User: The target is a late competence development ComFB family protein from Tepidibacter, possibly just one domain of it: MNELKNYMEDLVDIHLNKLLEEYKDVCKCNRCILDIKAMALNNLKPRYGVTQRGNLFIRIDESTNESNVKIISEIIKAIEKVSKNPHGGDE

The starting design is a 94-residue minibinder: DRRRRRRRRILRELRQLAEYAREEGYLDPRFEELFRELFEAVANDDDEDDEEELFARLLRYAYQNNRRAFYILLAFARSLGFDFDREWIRRNIQ

Backbone model:
């Protein structure tokens, strides 16, 4: 079964999980985590590929891929913004 | 050959980090000096222990002067395979 997948979501998950180990004063509730991920992803180029039987195939020019520096920096900005108004600002 | 490819990848990422820091206004002569020393160590294919020590000095400086830069550098260094775990940071940075 073929599925469309944005691999940038996985990259953000990997980097965010590592970064959160260093942020003790940041709310890590489900709402805040999703807000951080959404904000970071909205500022990063998607990396769509097609999975085939669980194998990911990406047909993109590697020279246009977002760097690790860019990915990490967007996550950090998102952490900072969400931390100023946590829980979606509703609570 | 593998070492040369790794060195080229690291240099590319370091250039992008420098450009990002400039764009975000992290312009600090001491930070740039330490960064240049790190870049040159990688470019000259110095011992990985020397590169690790230069990363550690840059991390310490960033922690004291720009916490955002510290977290970017830390995440970046870890992505390159340097082992700056929480215990090391507690002993040597904090």
């Amino acid at each position: 079964m073929n599925e469309l997948k944005n691999y940038m979501e996985d990259l953000v998950d990997i980097h965010l999980n590592k970064l959160l180990e260093e942020y003790k004063d940041v709310c890590k509730c489900n709402r805040c985590i999703l807000d951080i991920k959404a904000m970071a992803l909205n500022n990063l180029k998607p990396r769509y590929g097609v999975t085939q039987r669980g194998n990911l195939f990406i047909r993109i020019d590697e020279s246009t891929n977002e760097s690790n520096v860019k990915i990490i920096s967007e996550i950090i900005k998102a952490i900072e913004k969400v931390s100023k108004n946590p829980h979606g600002g509703d609570e | 050959d593998r070492r040369r490819r790794r060195r080229r990848r690291i240099l590319r990422e370091l250039r992008q980090l420098a450009e990002y820091a400039r764009e975000e206004g992290y312009l600090d002569p001491r930070f740039e000096e330490l960064f240049r020393e790190l870049f040159e160590a990688v470019a000259n294919d110095d011992d990985e222990d020397d590169e690790e020590e230069l990363f550690a000095r840059l991390l310490r400086y960033a922690y004291q002067n720009n916490r955002r830069a510290f977290y970017i550098l830390l995440a970046f260094a870890r992505s390159l395979g340097f082992d700056f775990d929480r215990e090391w940071i507690r002993r040597n940075i904090q």

What is the site like?

Expert: It is mostly helical. The target offers hydrophobic Leu19, Val69, Ile72 and Ile76, a loop residue, Tyr23, and polar or charged neighbours including Lys18, Glu22, Asn65, Glu66, Ser73, Lys77 and Glu80. All structures and binding effects here are computed predictions, with no experimental measurements behind them.

User: Each candidate alters the binder and is compared with the running best, initially the starting design. What about serine 79 to glutamine and arginine 86 to lysine?

Expert: These sit in helices 4 and 5, with no assignable contacts because the starting design has no reliable placement on the target. Predicted affinity is about unchanged. The binder remains unplaced, and neither replacement is kept.

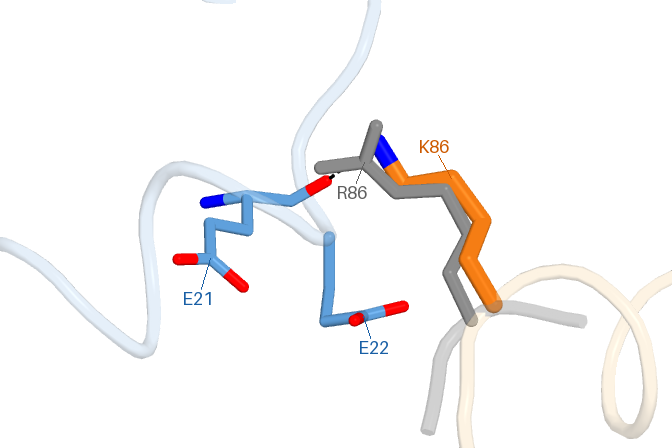
Arginine 86 to lysine near target Glu21 and Glu22, with the old side chain gray, the new one orange and target residues blue. Each close-up shows one of several predicted models, with close polar atoms joined by dashes; the text counts only contacts that most of the models share.

User: And alanine 75 to valine, serine 79 to valine and arginine 86 to alanine?

Expert: Again, the old residues have no dependable contacts. The set is predicted to impair binding and is dropped. Valine suits helices poorly, but without a settled pose that explanation is a guess.

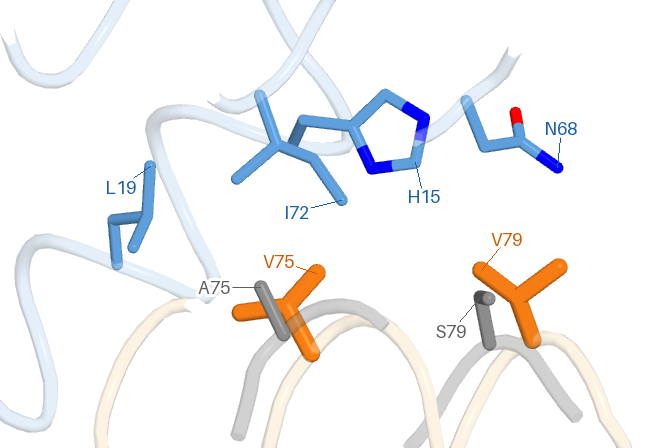
Alanine 75 to valine and serine 79 to valine, with target His15, Leu19, Asn68 and Ile72.

User: Arginine 15 to glutamate, with arginine 86 to alanine?

Expert: Neither Arg15, in helix 1, nor Arg86 has a known partner. The pair is predicted to be harmless but no help. Reducing positive charge leaves the binder unplaced, so the starting design stays.

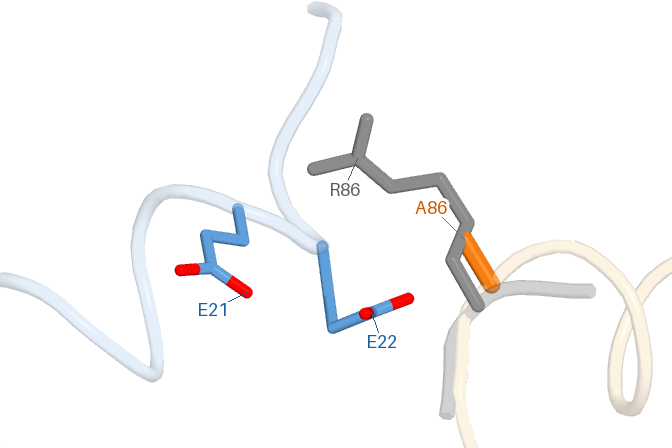
Arginine 86 to alanine, with target Glu21 and Glu22.

User: What about tyrosine 71 to valine and leucine 74 to arginine?

Expert: Both are in helix 4, their contacts undefined. Predicted binding hardly moves, no clear pose emerges, and neither is adopted.

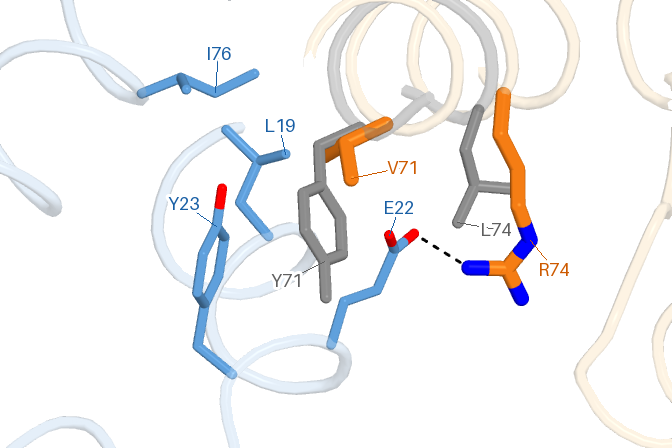
Tyrosine 71 to valine and leucine 74 to arginine beside target Leu19, Glu22, Tyr23 and Ile76.

User: Arginine 78 to phenylalanine and serine 79 to glycine?

Expert: These helix 4 neighbours also lack assignable contacts. This candidate is expected to be a weaker binder and is discarded. Glycine may loosen the helix, though there is no trustworthy interface to explain the result.

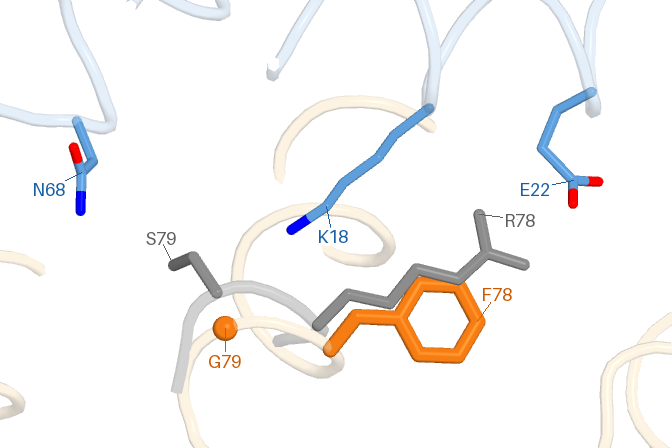
Arginine 78 to phenylalanine and serine 79 to glycine, with target Lys18, Glu22 and Asn68.

User: How about arginine 9 to asparagine and isoleucine 72 to leucine?

Expert: The old residues, in helices 1 and 4, have no established partners. Predicted affinity increases, making this the running best. The binder now takes a defined position, with its Leu72 against target Ile72, Ser73 and Ile76, while Asn9 makes no lasting contact. Leucine favors helices and may fit this largely hydrophobic patch better, but either replacement could contribute.

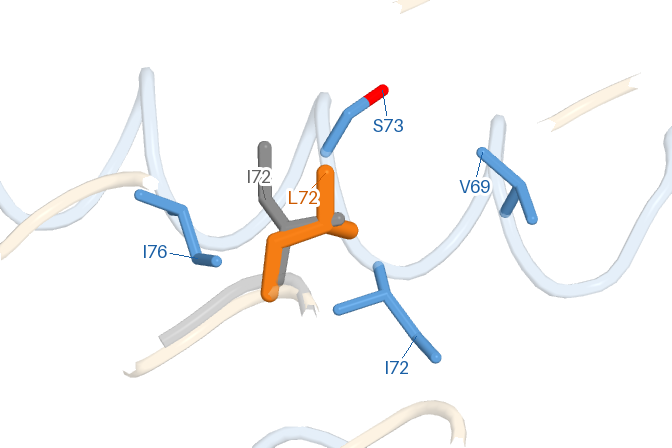
Isoleucine 72 to leucine among target Val69, Ile72, Ser73 and Ile76.

User: Phenylalanine 76 to methionine and isoleucine 89 to glutamine?

Expert: Phe76, in helix 4, rests on target Val69, and Ile89, in helix 5, grazes target Glu22. The pair is expected neither to help nor to hurt, and is not kept. Met76 reaches target Asn68, Val69 and Ile72, and Gln89 hydrogen-bonds to target Glu22, so extra contacts need not raise predicted affinity.

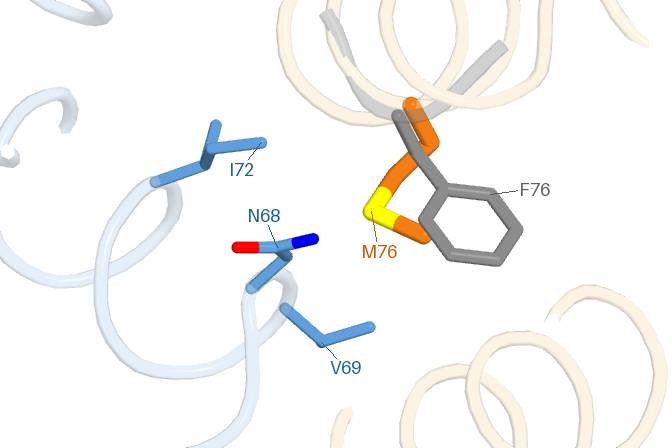
Phenylalanine 76 to methionine, with target Asn68, Val69 and Ile72.

User: Glutamate 24 to alanine and tyrosine 71 to glycine?

Expert: Glu24, in helix 1, brushes target Lys77, while Tyr71 lies against target Glu22 and Tyr23. The change is predicted to impair binding severely and is rejected. The pose becomes uncertain, plausibly because glycine removes a broad packing surface and weakens the helix, although losing the acid may matter too.

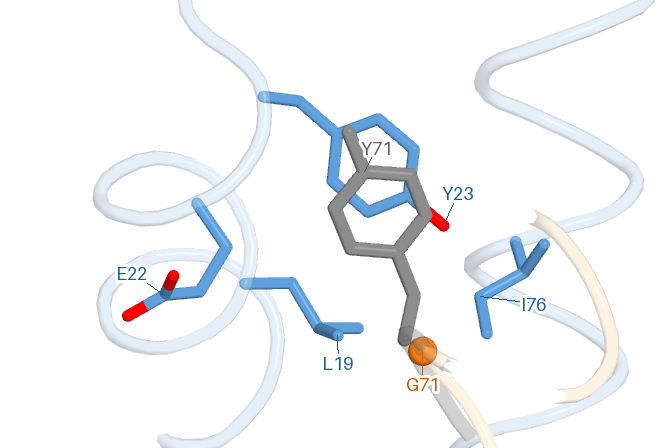
Tyrosine 71 to glycine beside target Leu19, Glu22, Tyr23 and Ile76.

User: Alanine 75 to methionine and phenylalanine 76 to valine?

Expert: Ala75 meets target Leu19 and Ile72, and Phe76 covers target Val69. Together the replacements are predicted to improve binding, and both enter the running best. Met75 keeps alanine's partners and adds target Lys18, while Val76 only skims target Val69 and Ile72. Binder Leu72 gains target Val69, though binder Glu13 loses a hydrogen bond to the target's Asn68 backbone. Moving bulk from position 76 to 75 may seat the helix better.

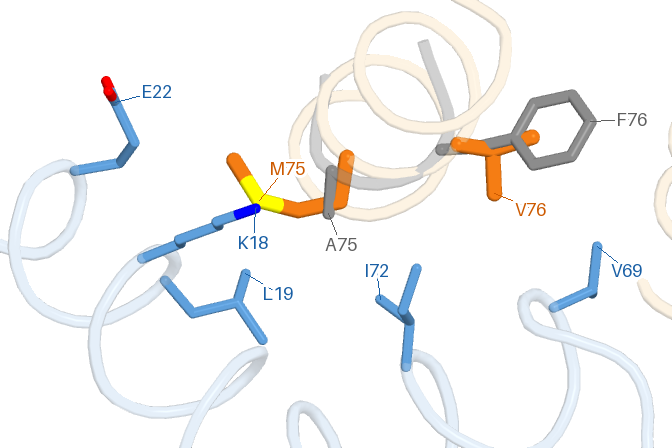
Alanine 75 to methionine and phenylalanine 76 to valine, with target Lys18, Leu19, Glu22, Val69 and Ile72.

User: Methionine 75 to lysine and arginine 78 to methionine?

Expert: Met75 nestles against target Lys18, Leu19 and Ile72, and Arg78 forms a salt bridge with target Glu22. Predicted affinity decreases sharply, so both old residues stay. No reliable pose survives. Lysine would bring positive charge to a hydrophobic patch beside another lysine, and methionine cannot form the bridge, so either could be responsible.

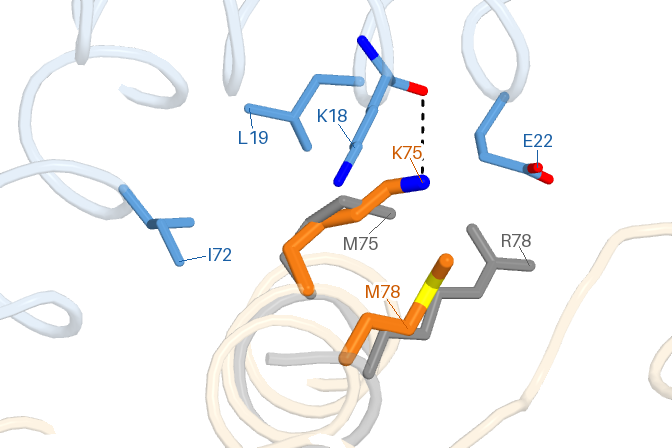
Methionine 75 to lysine and arginine 78 to methionine, with target Lys18, Leu19, Glu22 and Ile72.

User: Glutamate 13 to threonine, arginine 68 to glycine and leucine 72 to tryptophan?

Expert: Glu13 grazes target Asn68 and Val69. Arg68, in helix 4, lies along target Ile76 and forms a salt bridge with target Glu80, and Leu72 contacts target Val69, Ile72 and Ser73. The trio is expected to hurt badly and is dropped. The binder loses its defined position, perhaps because glycine forfeits the bridge while tryptophan crowds leucine's space.

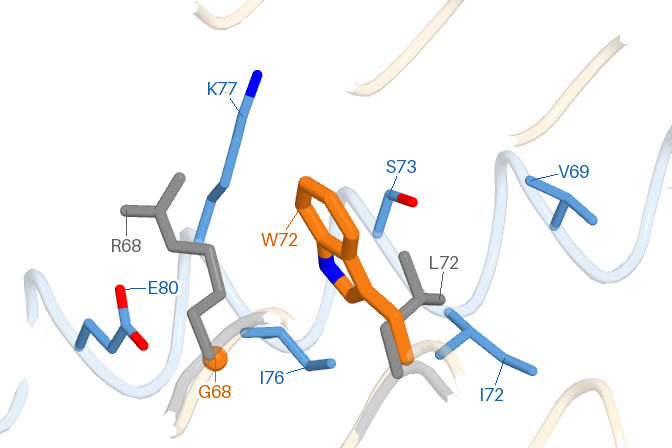
Leucine 72 to tryptophan and arginine 68 to glycine, with target Val69, Ile72, Ser73, Ile76, Lys77 and Glu80.

User: Tyrosine 71 to phenylalanine and leucine 72 to serine?

Expert: Tyr71 now spans target Glu22, Tyr23 and Ile76, and Leu72 sits on target Val69, Ile72 and Ser73. This is expected to be a much weaker binder, and the running best stands. Its placement is unresolved. Small, polar serine probably leaves the hydrophobic patch uncovered, and the missing tyrosine hydroxyl may add to the cost.

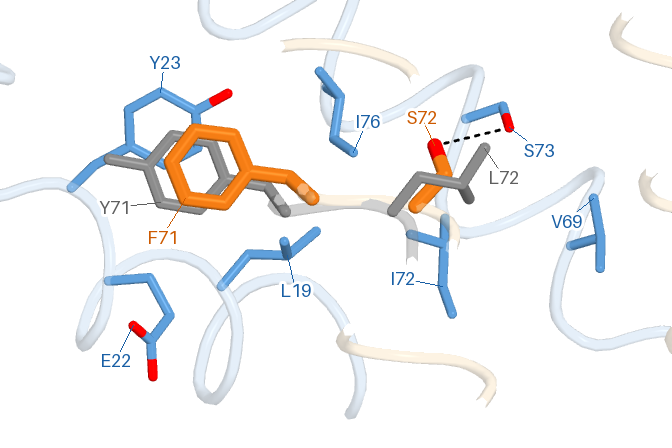
Tyrosine 71 to phenylalanine and leucine 72 to serine, with target Leu19, Glu22, Tyr23, Val69, Ile72, Ser73 and Ile76.

User: Leucine 17 to tryptophan and tyrosine 71 to leucine?

Expert: Leu17, in helix 1, leans on target Val69, while Tyr71 touches target Glu22, Tyr23 and Ile76. The pair is predicted to be harmful and is set aside. Trp17 hardly meets the valine, Leu71 misses target Ile76, and binder Leu74 leaves target Glu22. Both helices seem to fit less closely.

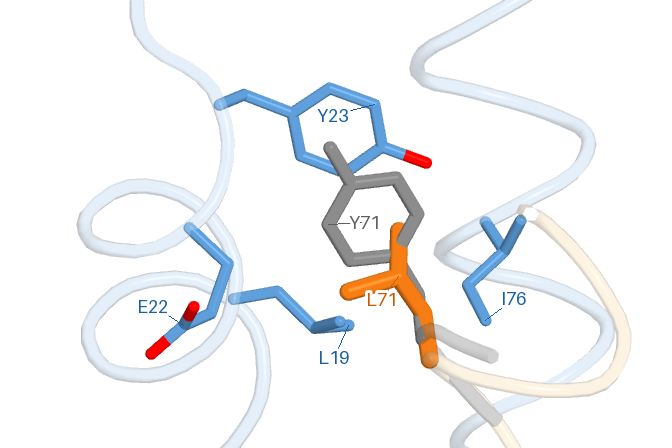
Tyrosine 71 to leucine, with target Leu19, Glu22, Tyr23 and Ile76.

User: Leucine 72 to phenylalanine and leucine 74 to lysine?

Expert: Leu72 contacts target Val69, Ile72 and Ser73, and Leu74 rests against target Glu22. Predicted affinity decreases, so the leucines remain. Phe72 trades target Val69 for Ile76, Lys74 forms a salt bridge with target Glu22, and binder Glu13 meets target Asn68. However, binder Glu24 loses its salt bridge with target Lys77, and binder Arg68 and Tyr71 lose target Ile76 and Tyr23, respectively. The larger ring may shift the whole binder.

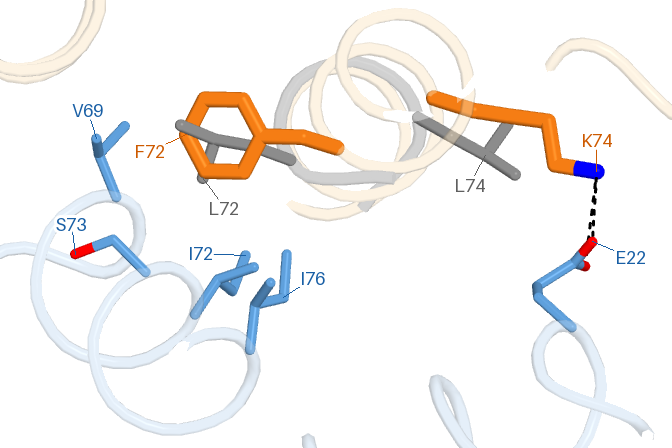
Leucine 72 to phenylalanine and leucine 74 to lysine, with target Glu22, Val69, Ile72, Ser73 and Ile76.

User: Arginine 12 to serine, glutamine 16 to alanine and tyrosine 20 to leucine?

Expert: All lie in helix 1. Arg12 has no persistent contact, Gln16 touches target Val69, and Tyr20 touches target Val69 and Ser73. The set is expected to help and becomes the running best. Ala16 and Leu20 both keep the valine, Leu20 gives up the serine, and Ser12 remains free. The contacts do not explain the gain, though smaller side chains might let the helix settle more comfortably.

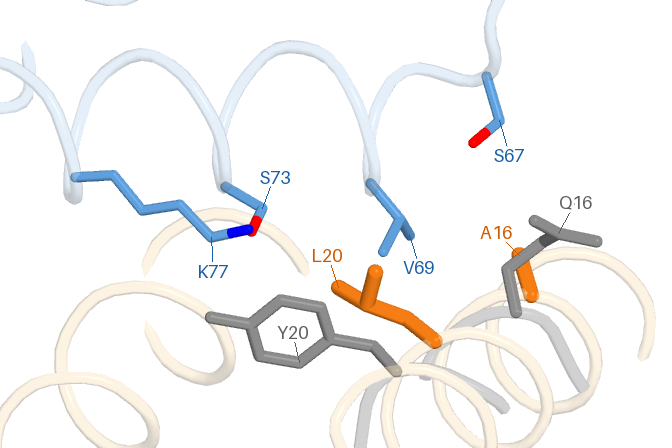
Tyrosine 20 to leucine and glutamine 16 to alanine, with target Ser67, Val69, Ser73 and Lys77.

User: Alanine 16 to phenylalanine and tyrosine 71 to phenylalanine?

Expert: Ala16 sits on target Val69, and Tyr71 on target Glu22, Tyr23 and Ile76. These replacements are predicted to impair binding and are not retained. Phe16 and binder Glu13 pick up target Ser67, and binder Val76 closes on target Val69, but Phe71 loses target Ile76, as Leu71 does. Tyrosine's reach may matter, or position 16 may tolerate bulk poorly.

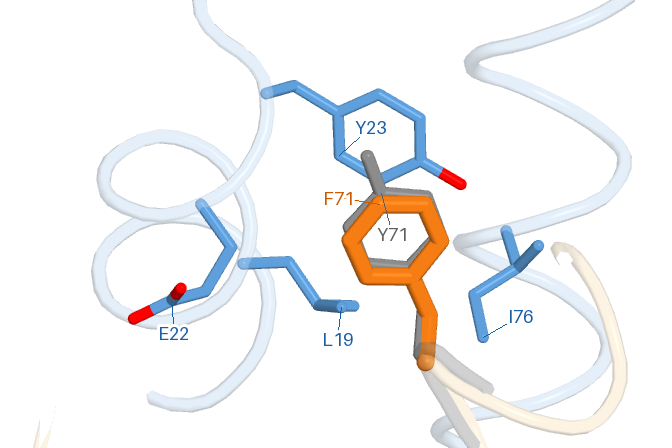
Tyrosine 71 to phenylalanine beside target Leu19, Glu22, Tyr23 and Ile76.

User: Leucine 17 to serine and arginine 78 to isoleucine?

Expert: Leu17 presses on target Val69, and Arg78 pairs with target Glu22. Predicted affinity decreases steeply, leaving the running best in place. Ser17 scarcely reaches the valine, and Ile78 has no stable partner. Losing hydrophobic packing and a salt bridge together probably accounts for it.

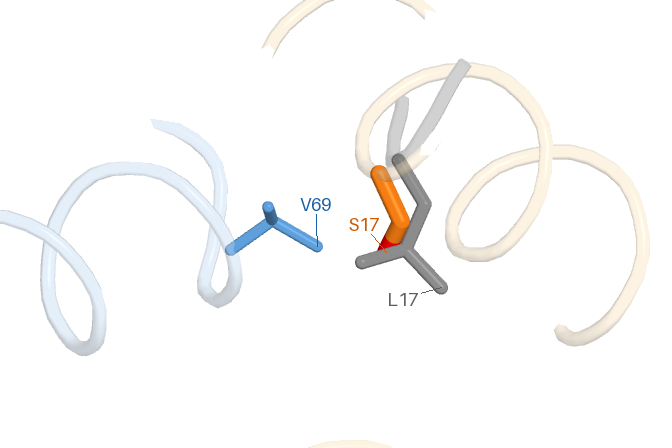
Leucine 17 to serine beside target Val69.

User: Glutamate 24 to leucine, leucine 72 to phenylalanine and glutamine 94 to glutamate?

Expert: Glu24 forms a salt bridge with target Lys77, Leu72 meets target Val69, Ile72 and Ser73, and Gln94, at the chain's end, has no regular partner. The combination is predicted to be very harmful and is rejected. The pose is no longer dependable. Removing the acid may compound an awkward fit of Phe72, though the effects cannot be separated.

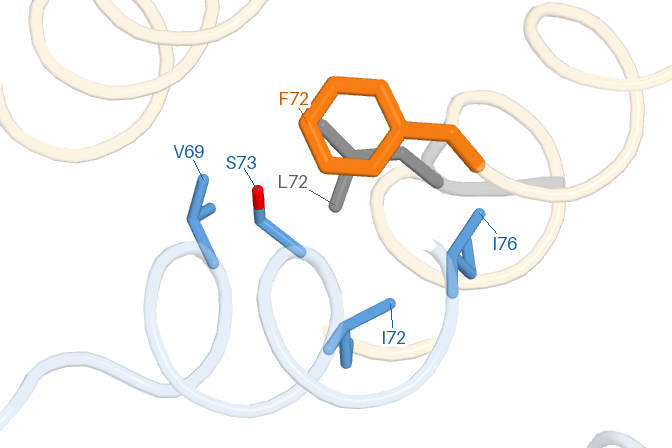
Leucine 72 to phenylalanine among target Val69, Ile72, Ser73 and Ile76.

User: Glutamate 13 to alanine and glutamate 19 to arginine?

Expert: In helix 1, Glu13 lightly touches target Asn68 and Val69, while Glu19 has no lasting contact. This candidate is expected to be a stronger binder and becomes the running best. Ala13 tucks against target Asn65, binder Asn9 and Ser12 gain hydrogen bonds to that asparagine, and Arg19 forms a salt bridge with target Glu66. Alanine probably makes room, while arginine complements the nearby acid.

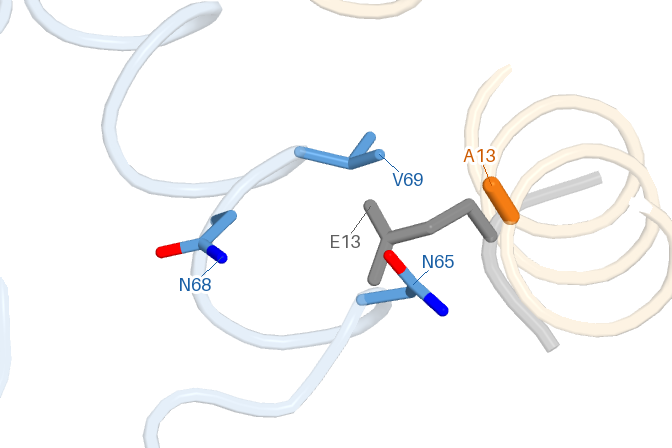
Glutamate 13 to alanine, with target Asn65, Asn68 and Val69.

User: Which design is best overall?

Expert: That one, with a confidently modelled interface and far better predicted binding than the start. It carries forward Asn9, Ser12, Ala13, Ala16, Arg19, Leu20, Leu72, Met75 and Val76, and reads: DRRRRRRRNILSALRALARLAREEGYLDPRFEELFRELFEAVANDDDEDDEEELFARLLRYAYQNNRRAFYLLLMVARSLGFDFDREWIRRNIQ

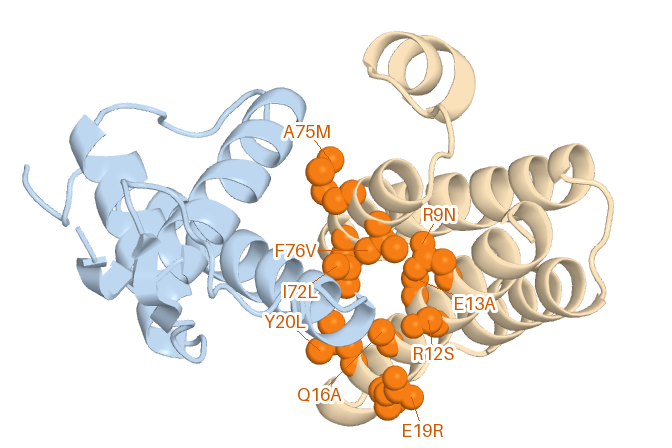
The whole final complex, target pale blue and binder pale orange, with side chains that differ from the start as orange spheres.

User: What does this target want from a binder?

Expert: The predictions favor a hydrophobic centre supplied by helices 1 and 4, although replacements come in groups, so individual roles are inferred. In helix 4, they favor Tyr71 across target Glu22, Tyr23 and Ile76, Leu72 on target Ile72, Leu74 beside target Glu22, and flexible Met75 against target Lys18, Leu19 and Ile72. In helix 1, they favor Leu17 and Leu20 on target Val69, small alanines at 13 and 16, and polar Asn9 and Ser12 hydrogen-bonding to target Asn65.

Around the edge, they favor complementary charges: binder Arg19, Glu24, Arg68 and Arg78 with target Glu66, Lys77, Glu80 and Glu22, respectively. Like charges remain close, with binder Glu23 near target Glu66 and binder Arg68 near target Lys77.

The predictions argue against aromatic bulk at binder positions 16, 17 and 72, serine at 17 or 72, lysine at 75, shortening Tyr71, and removing the charges at 24, 68 or 78.